# Editing an antibody Fv against a bacterial CopC domain-containing protein

The target was a bacterial CopC domain-containing protein: MKKVGWALALALLTGTALAGPIASAVPHFALQASDPEADATVSEVREVRLWFSQVPQEGSALIRLVGPSGDLIETGELQSDPHDGRVVFVTLETPLGNGDYTVRWRGIGDDGHVVRGEFGFTVSAER

The starting Fv, with heavy and light chains each numbered sequentially: VH: QVQLVQSGAEVKKPGSSVKVSCKTSGGTDSFLSINWVRQAPGQGPEWMGRVHSVIDRINYAQKFQGRITITADKSTSTAYMELSSLTSEDTAIYYCARTPPLVPASEMDYWGQGTLVTVSS VL: QSVLTQPPSASGTPGQRVTISCSGSSSNIGSKKVNWYQHLPGTAPKLLMSSNNKRPSGVPARFSGSKSGTSASLAISGLRSEDEADYYCASLDSSGLHVVFGGGTKLTVL

A model of the two together, with the target as the first chain:
């Protein structure tokens, strides 16, 4: 009877281990998508929205918007999507003029390392 | 390693439809943005469309608008491309290809093996 | 018709330098980044060059890219027989969301 109990415990551990290695492709905090999309040309921008792979640590996410002449564009405060804390955004107080913009971003995931990057988009108002 | 595996070759009659699958594997971010590109014999490649499974956005090339449907099943990491009202001019190798996060949409770093679709009566 | 224009063929001998041009317009190459693909018959295409001039991991340093105005160029120095392939340029349309391709260049190593 002791052998059966020991075998069951080993089977549970081995089952978990098999699932673990396949599922353990190293997940890390990363930016997965943005709106505007990288290198897109858009006619109007009302927000900059980022989709992270994990919920960023509280207060760690940052979105800055740099204008065509290198000036920092004022935005609203950073917010989290109420239905998905991995999604953060800032709203724009005033319409953007035509030109090339750079989004600079950062966040901190579960492992405590700062992840940062940037991407660009272009505004070209419709006629 | 990211891999894209497509469904097998198909022979179709004019006026019918074809649905090609593209299953991704090899990482948590392998199934974010999947493009469809085809190449007919003796011709250059044509981009057909893309699905971005994170933001749930689909873009179609104008040439295929009205005949193409691209979908994604995130639970199986599989993208699908269906092309309807087939003619002999749709005979081509159809590829799926991944765009990594936050790069221009034209950057496709991993490609499927291709699916030959032959349209003949 | 391809949106981007490439010469249909190019050739060189082993050890030579070969360039392949890609011509577009202000609405694509002029304002958008260029990628290059190598396509060996019977295989999947391979990303050869990204962001005009960046080599992906595993691409030999003898491949280089450049962009000027509305044109891009792929250069292959130290040409080898295994470089015989079709080469395609790609960029984005004016929206930055739709991919446009060149018609391709068949490179022959003599």
């Amino acid at each position: 009877m002791k052998k059966v109990g020991w075998a069951l415990a080993l089977a549970l551990l081995t089952g978990t281990a098999l699932a673990g290695p396949i599922a353990s492709a190293v997940p890390h905090f990363a930016l997965q998508a943005s709106d505007p999309e990288a290198d897109a040309t858009v006619s109007e921008v009302r927000e900059v929205r980022l989709w992270f792979s994990q919920v960023p640590q509280e207060g760690s996410a940052l979105i800055r918007l740099v204008g065509p002449s290198g000036d920092l564009i004022e935005t609203g405060e950073l917010q989290s999507d109420p239905h998905d804390g991995r999604v953060v955004f800032v709203t724009l107080e005033t319409p953007l003029g035509n030109g090339d913009y750079t989004v600079r971003w950062r966040g901190i995931g579960d492992d405590g390392h700062v992840v940062r990057g940037e991407f660009g988009f272009t505004v070209s108002a419709e006629r | 390693q990211v891999q894209l595996v497509q469904s097998g070759a198909e022979v179709k009659k004019p006026g019918s439809s074809v649905k090609v699958s593209c299953k991704t594997s090899g990482g948590t971010d392998s199934f974010l943005s999947i493009n469809w590109v085809r190449q007919a014999p003796g011709q250059g490649p044509e981009w057909m469309g893309r699905v971005h499974s994170v933001i749930d956005r689909i873009n179609y090339a104008q040439k295929f608008q009205g005949r193409i449907t691209i979908t994604a099943d995130k639970s199986t990491s599989t993208a699908y491309m269906e092309l309807s009202s087939l003619t002999s001019e749709d005979t081509a190798i159809y590829y799926c290809a991944r765009t990594p996060p936050l790069v221009p949409a034209s950057e496709m770093d991993y490609w499927g093996q291709g699916t030959l679709v032959t349209v003949s009566s | 018709q391809s949106v981007l224009t490439q010469p249909p063929s190019a050739s060189g001998t082993p050890g030579q330098r070969v360039t392949i041009s890609c011509s577009g317009s202000s609405s694509n190459i002029g304002s958008k980044k260029v990628n290059w693909y190598q396509h060996l018959p019977g295989t999947a295409p391979k990303l050869l060059m990204s962001s005009n001039n960046k080599r992906p991991s595993g691409v030999p340093a003898r491949f280089s890219g450049s962009k000027s105005g509305t044109s891009a160029s792929l250069a292959i120095s130290g040409l080898r027989s295994e470089d015989e392939a079709d080469y395609y340029c790609a960029s984005l349309d004016s929206s930055g969301l739709h991919v446009v391709f060149g018609g391709g260049t068949k490179l022959t190593v003599l």

All structures and binding outcomes here were computed, and none was measured.

## Mutant 1

Heavy V54D with light S95T came out far behind the starting design in the prediction, with no reliable pose. Heavy Val54, in CDR-H2, had rested against target Ala33 and Trp51, a nonpolar patch where a carboxylate would probably be costly. Light Ser95, in CDR-L3, had bonded to target Thr41 through backbone atoms, which threonine could in principle still do.

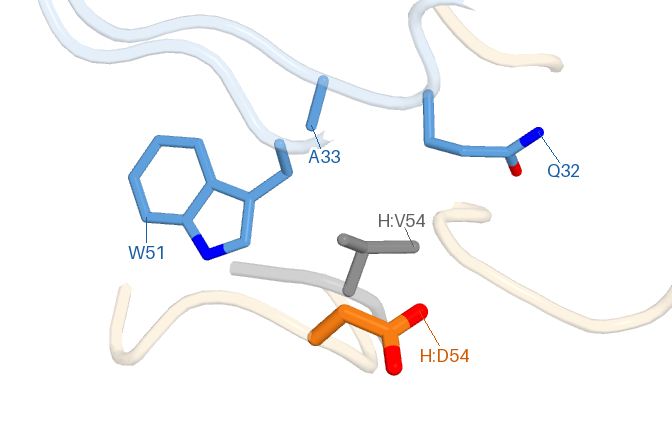
Heavy V54D near target Gln32, Ala33 and Trp51, with the old side chain gray, the new one orange and target residues blue. Each close-up shows one of several predicted models, with close polar atoms joined by dashes; only those that persist from model to model count as bonds in the text.

## Mutant 2

Heavy G27V/P101Q/L102F scored far below the starting design and could not be placed with confidence. Heavy Gly27 had made no lasting contact, but in CDR-H3, Pro101 had lain against target Gln32, and Leu102 against target Leu31, Ala33 and Trp105. Losing proline's rigidity while enlarging its neighbor may have spoiled that fit.

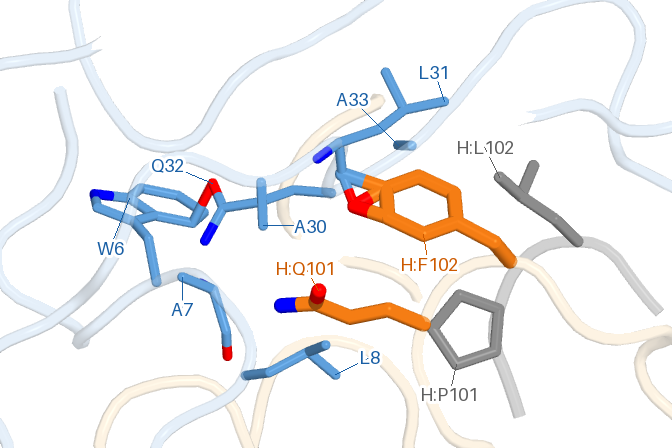
Heavy L102F and P101Q, with target residues including Leu31, Gln32 and Ala33.

## Mutant 3

Heavy L32D with light S95A gave a large predicted loss and no dependable pose. Heavy Leu32, in CDR-H1, had leaned on target Gln32, and aspartate offered a shorter, charged substitute. Alanine kept the backbone groups that light Ser95 had used to bond target Thr41, making the heavy edit the likelier culprit.

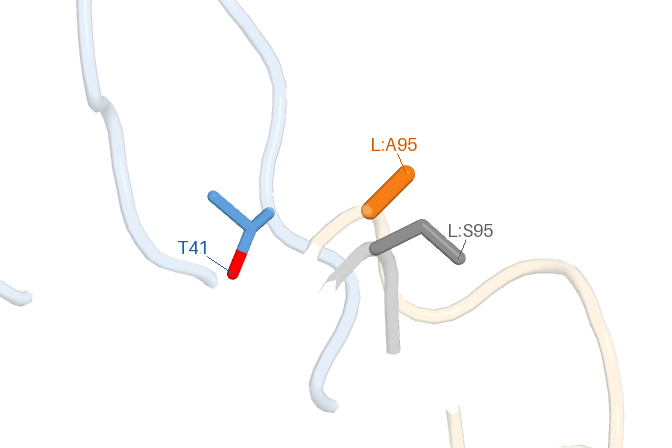
Light S95A beside target Thr41.

## Mutant 4

With heavy L32Q/I55T and light S94T/G96N, predicted affinity decreased sharply, and the binding mode became uncertain. The heavy edits made nonpolar contacts more polar: Leu32 had met target Gln32, and Ile55 target Glu37 and Trp51. Light Ser94 had bonded to target Thr41 through its backbone, while light Gly96 had skimmed target residues 39–41. The causes could not be separated.

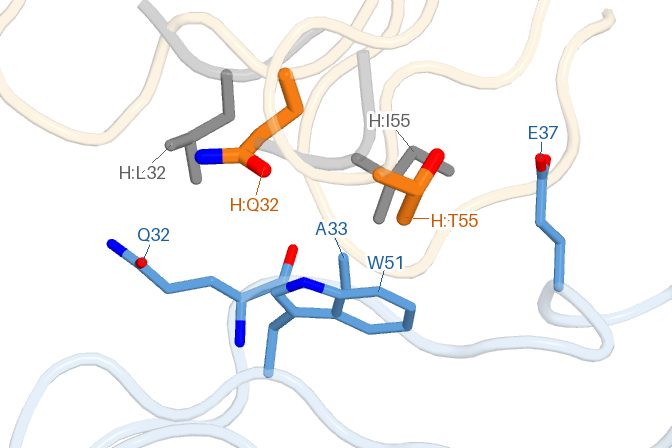
Heavy I55T and L32Q, with target Gln32, Ala33, Glu37 and Trp51.

## Mutant 5

Heavy L32P/H52R with light S94R/L97D fell far behind in the prediction, without a credible pose. Light Leu97 had covered target Glu37 and Ala40, so aspartate there risked charge repulsion. Heavy His52 had only grazed target Gln32 and Ala33, and arginine may not have fitted. The prolines and charges introduced here could also have disturbed the loops themselves.

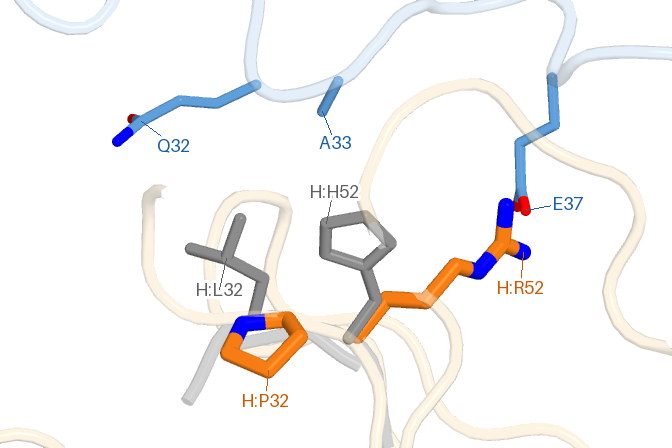
Heavy H52R and L32P laid onto the earlier design's pose, with target Gln32, Ala33 and Glu37.

## Mutant 6

Heavy R57P with light G96N also scored far below the starting design, its placement unresolved. Heavy Arg57 had formed salt bridges with target Asp35 and Glu37. Proline could supply neither and would constrain CDR-H2, a plausible explanation, although asparagine also added bulk close to target residues 39–41.

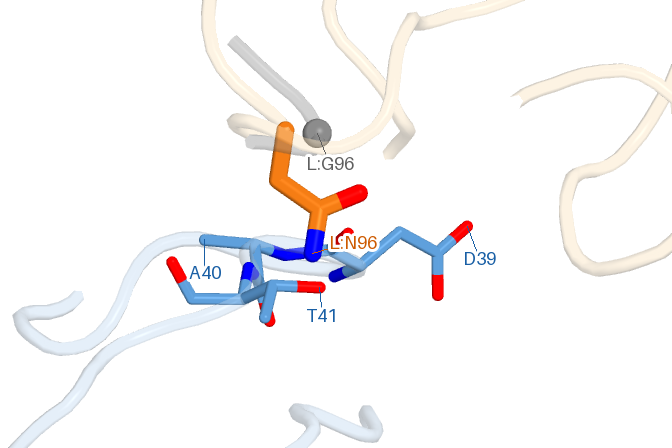
Light G96N laid onto the earlier design's pose, beside target Asp39, Ala40 and Thr41.

## Mutant 7

Heavy S53A/A105P produced a large predicted gain and became the current lead. Neither position held a steady target contact, before or after. Elsewhere, heavy Arg50 gained a salt bridge to target Glu37, while light Lys32 lost its hydrogen bond to the target Asp39 backbone. The effect was presumably indirect, perhaps through proline stiffening CDR-H3 or alanine adjusting CDR-H2, but neither edit was tested alone.

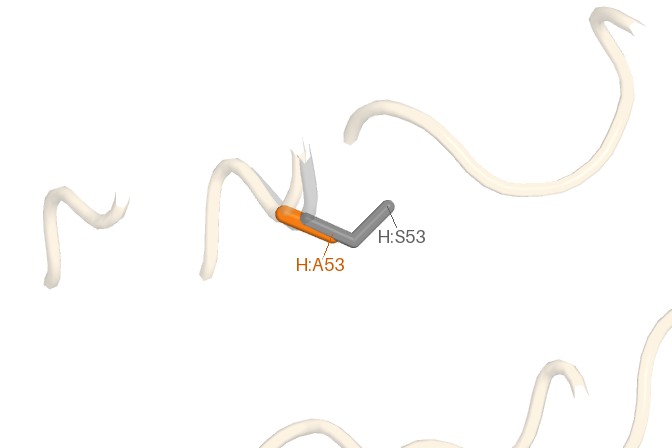
Heavy S53A, with no target residue near enough to be drawn.

## Mutant 8

Heavy L32H/P101I with light K32N came out far behind the current lead in the prediction, and no trustworthy pose emerged. Both heavy edits replaced residues resting on target Gln32. In CDR-L1, Lys32 had hydrogen-bonded to target Thr41, which the shorter asparagine might not reach.

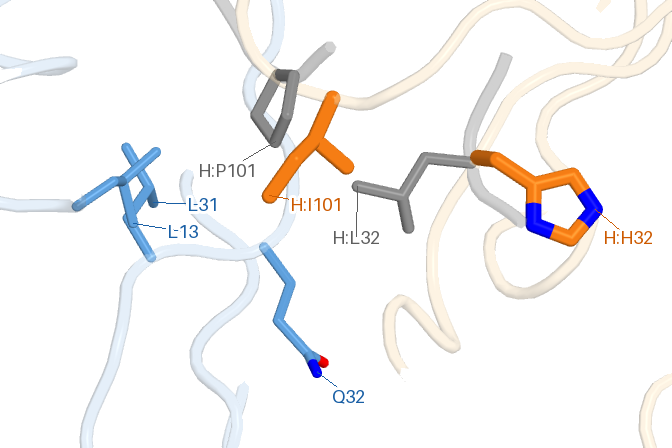
Heavy P101I and L32H, with target Leu13, Leu31 and Gln32.

## Mutant 9

For heavy V54G/I55H/L102S with light S94R, the predicted loss was large and the pose indeterminate. The heavy edits removed the aliphatic side chains that had covered target Leu31, Ala33 and Trp51, probably sacrificing much of the hydrophobic interface. The light edit also put a long, charged side chain near target Thr41.

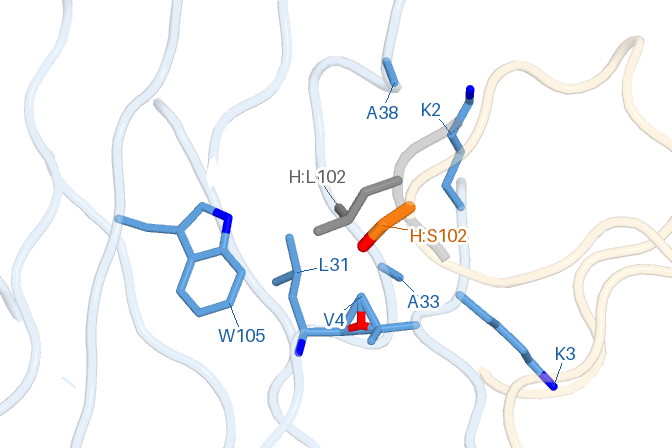
Heavy L102S, with target residues including Leu31, Ala33 and Trp105.

## Mutant 10

Heavy L32F with light K33G scored far below the current lead, with no convincing placement. Light Lys33 had both lain against target Asp39 and formed a salt bridge with it, and glycine could do neither. Phenylalanine kept heavy position 32 hydrophobic, but its ring may have fitted poorly against target Gln32.

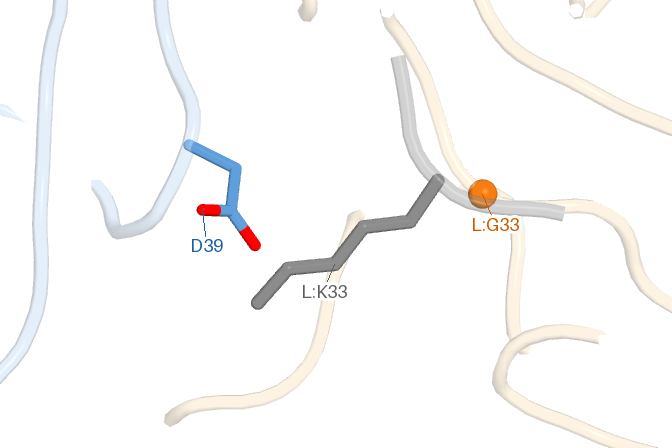
Light K33G beside target Asp39.

## Mutant 11

Heavy V103M with light S94L/G96A/L97P came out ahead in the prediction and was carried forward as the current lead. The pose shifted. Light Leu94 settled against target Thr41, replacing serine's backbone bond, and light Lys32 regained its bond to the target Asp39 backbone.

Light Ser95 lost its bond to target Thr41, and light Pro97 gave up leucine's contact with target Glu37. Heavy Met103 and light Ala96 lacked even their predecessors' faint contacts. The new leucine contact may have helped, but these exchanges did not clearly explain the gain.

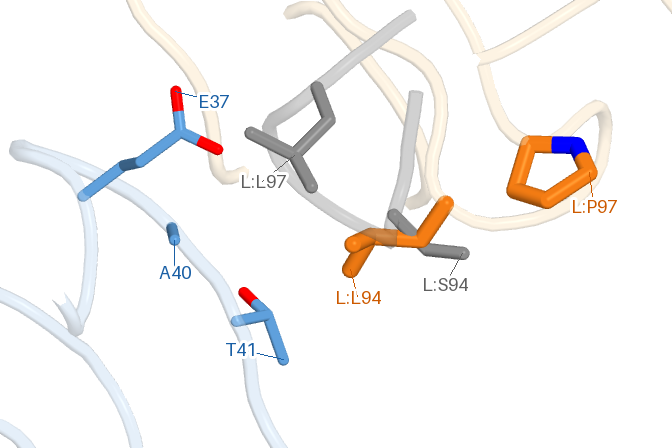
Light S94L and L97P, with target Glu37, Ala40 and Thr41.

## Mutant 12

Predicted affinity decreased steeply with heavy D29R/H52F/L102F and light L94I. In a shifted pose, heavy Phe102 kept target Leu31 but lost Ala33, and light Ile94 only brushed target Thr41. Heavy position 29 stayed clear of the target. Heavy Phe52 pressed more fully against target Ala33 and Glu37 than histidine had, and heavy Phe31 reached target Gln32, yet these added contacts evidently did not compensate.

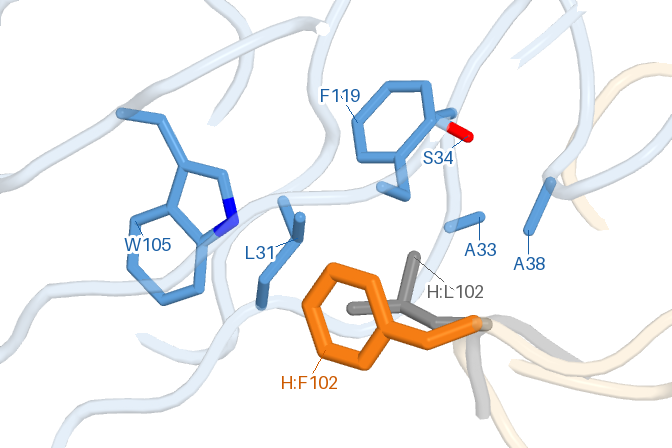
Heavy L102F, with target residues including Leu31, Ala33 and Trp105.

## Mutant 13

Heavy H52E/R57H fell far below the current lead in the prediction and yielded no reliable pose. Histidine, shorter and mostly neutral, was unlikely to preserve heavy Arg57's salt bridges to target Asp35 and Glu37. Glutamate at heavy position 52 added negative charge beside the same acidic patch, probably compounding the problem.

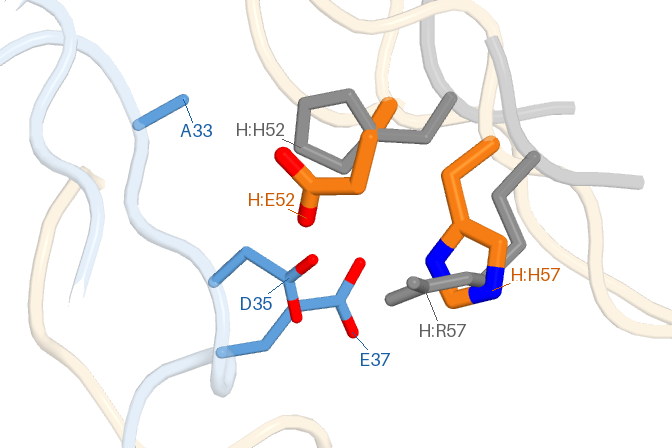
Heavy R57H and H52E, with target Ala33, Asp35 and Glu37.

## Mutant 14

Heavy D29E/L102H brought a large predicted loss. Heavy Glu29 made glancing contact with target Ala30, where aspartate had made none. Heavy His102, like phenylalanine before it, retained target Leu31 but lost Ala33. This suggested that a flat ring matched the site less well than leucine, though the edit was not isolated.

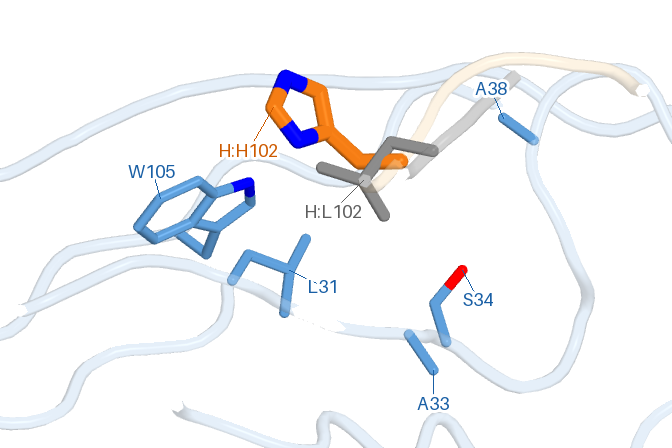
Heavy L102H, with target residues including Leu31, Ala33 and Trp105.

## Mutant 15

With light L92G/A96G/P97L, predicted affinity increased, making this the current lead. Two edits restored starting residues, and the pose shifted again. Light Leu97 once more covered target Glu37 and Ala40, Gly96 skimmed target Asp39 and Ala40, and Gly92 lost leucine's faint contact with target Asp39.

Light Leu94 traded its packing against target Thr41 for a backbone hydrogen bond, light Ser95 recovered its own, and light Lys33 lay against target Asp39 again. Greater backbone freedom may have let CDR-L3 align with the target loop.

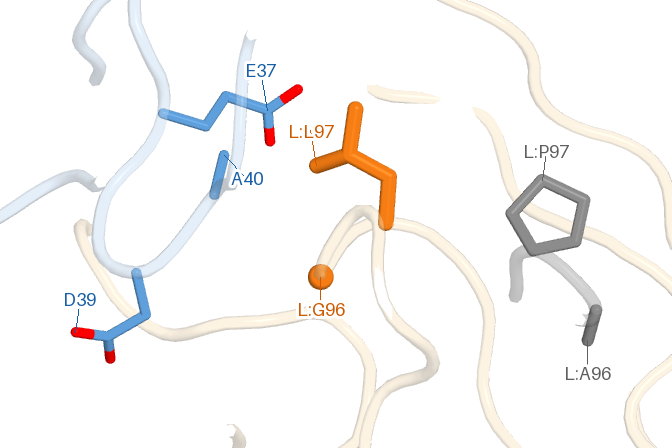
Light P97L and A96G, with the old binder laid onto the new pose beside target Glu37, Asp39 and Ala40.

## Mutant 16

Heavy V54H/L102I with light G96N/L97F scored below the current lead. Heavy His54 hydrogen-bonded to target Gln32 and kept Ala33 but left Trp51, while heavy Ile102 added target Gln32 and Phe119 to leucine's contacts. Light Phe97 kept leucine's partners, Asn96 bonded to the target Thr41 backbone, and Leu94 lay against that threonine.

However, light Lys33 lost its salt bridge to target Asp39, and light Leu94 and Ser95 lost their backbone bonds to target Thr41. Those losses apparently outweighed the additions.

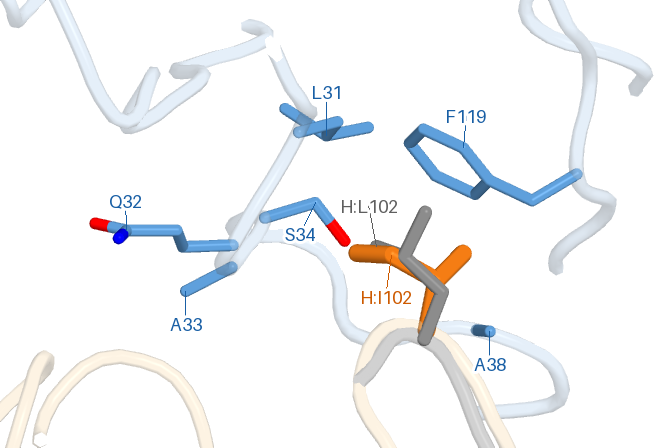
Heavy L102I, with target residues including Leu31, Gln32, Ala33 and Phe119.

## The final design

Mutant 15 was the best overall, far ahead of the start in the prediction and with a confidently modelled interface. It carried heavy S53A/V103M/A105P and light L92G/S94L.

Its sequence: VH: QVQLVQSGAEVKKPGSSVKVSCKTSGGTDSFLSINWVRQAPGQGPEWMGRVHAVIDRINYAQKFQGRITITADKSTSTAYMELSSLTSEDTAIYYCARTPPLMPPSEMDYWGQGTLVTVSS VL: QSVLTQPPSASGTPGQRVTISCSGSSSNIGSKKVNWYQHLPGTAPKLLMSSNNKRPSGVPARFSGSKSGTSASLAISGLRSEDEADYYCASGDLSGLHVVFGGGTKLTVL

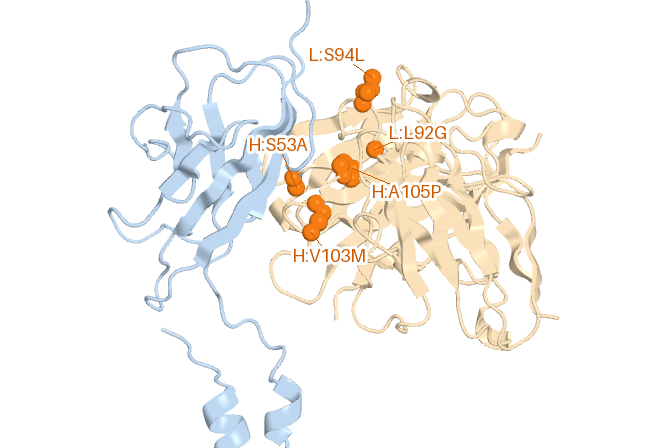
The final complex, with the target pale blue, the binder pale orange and side chains differing from the start as orange spheres.

## What this target wants

The predictions favored positive side chains facing the target's acidic stretch: heavy Arg57 at Asp35 and Glu37, heavy Arg50 at Glu37, and light Lys33 at Asp39, with light Lys32 hydrogen-bonding to Asp39 and Thr41. They favored aliphatic residues alongside: heavy Val54 and Ile55 over target Trp51, heavy Leu102 on target Leu31 and Ala33, and heavy Leu32 and Pro101 against target Gln32. The best CDR-L3 combined backbone bonds to target Thr41 with a small Gly96 and a hydrophobic Leu97.

The predictions disfavored removing those positive charges, placing acids near target Glu37, putting rings at heavy position 102 and making the aliphatic contacts polar. Since edits always came in groups, these preferences remain inferences. The largest predicted step forward came from heavy Ala53 and Pro105 together, away from direct contact, suggesting that loop shape mattered as well as the side chains touching the target.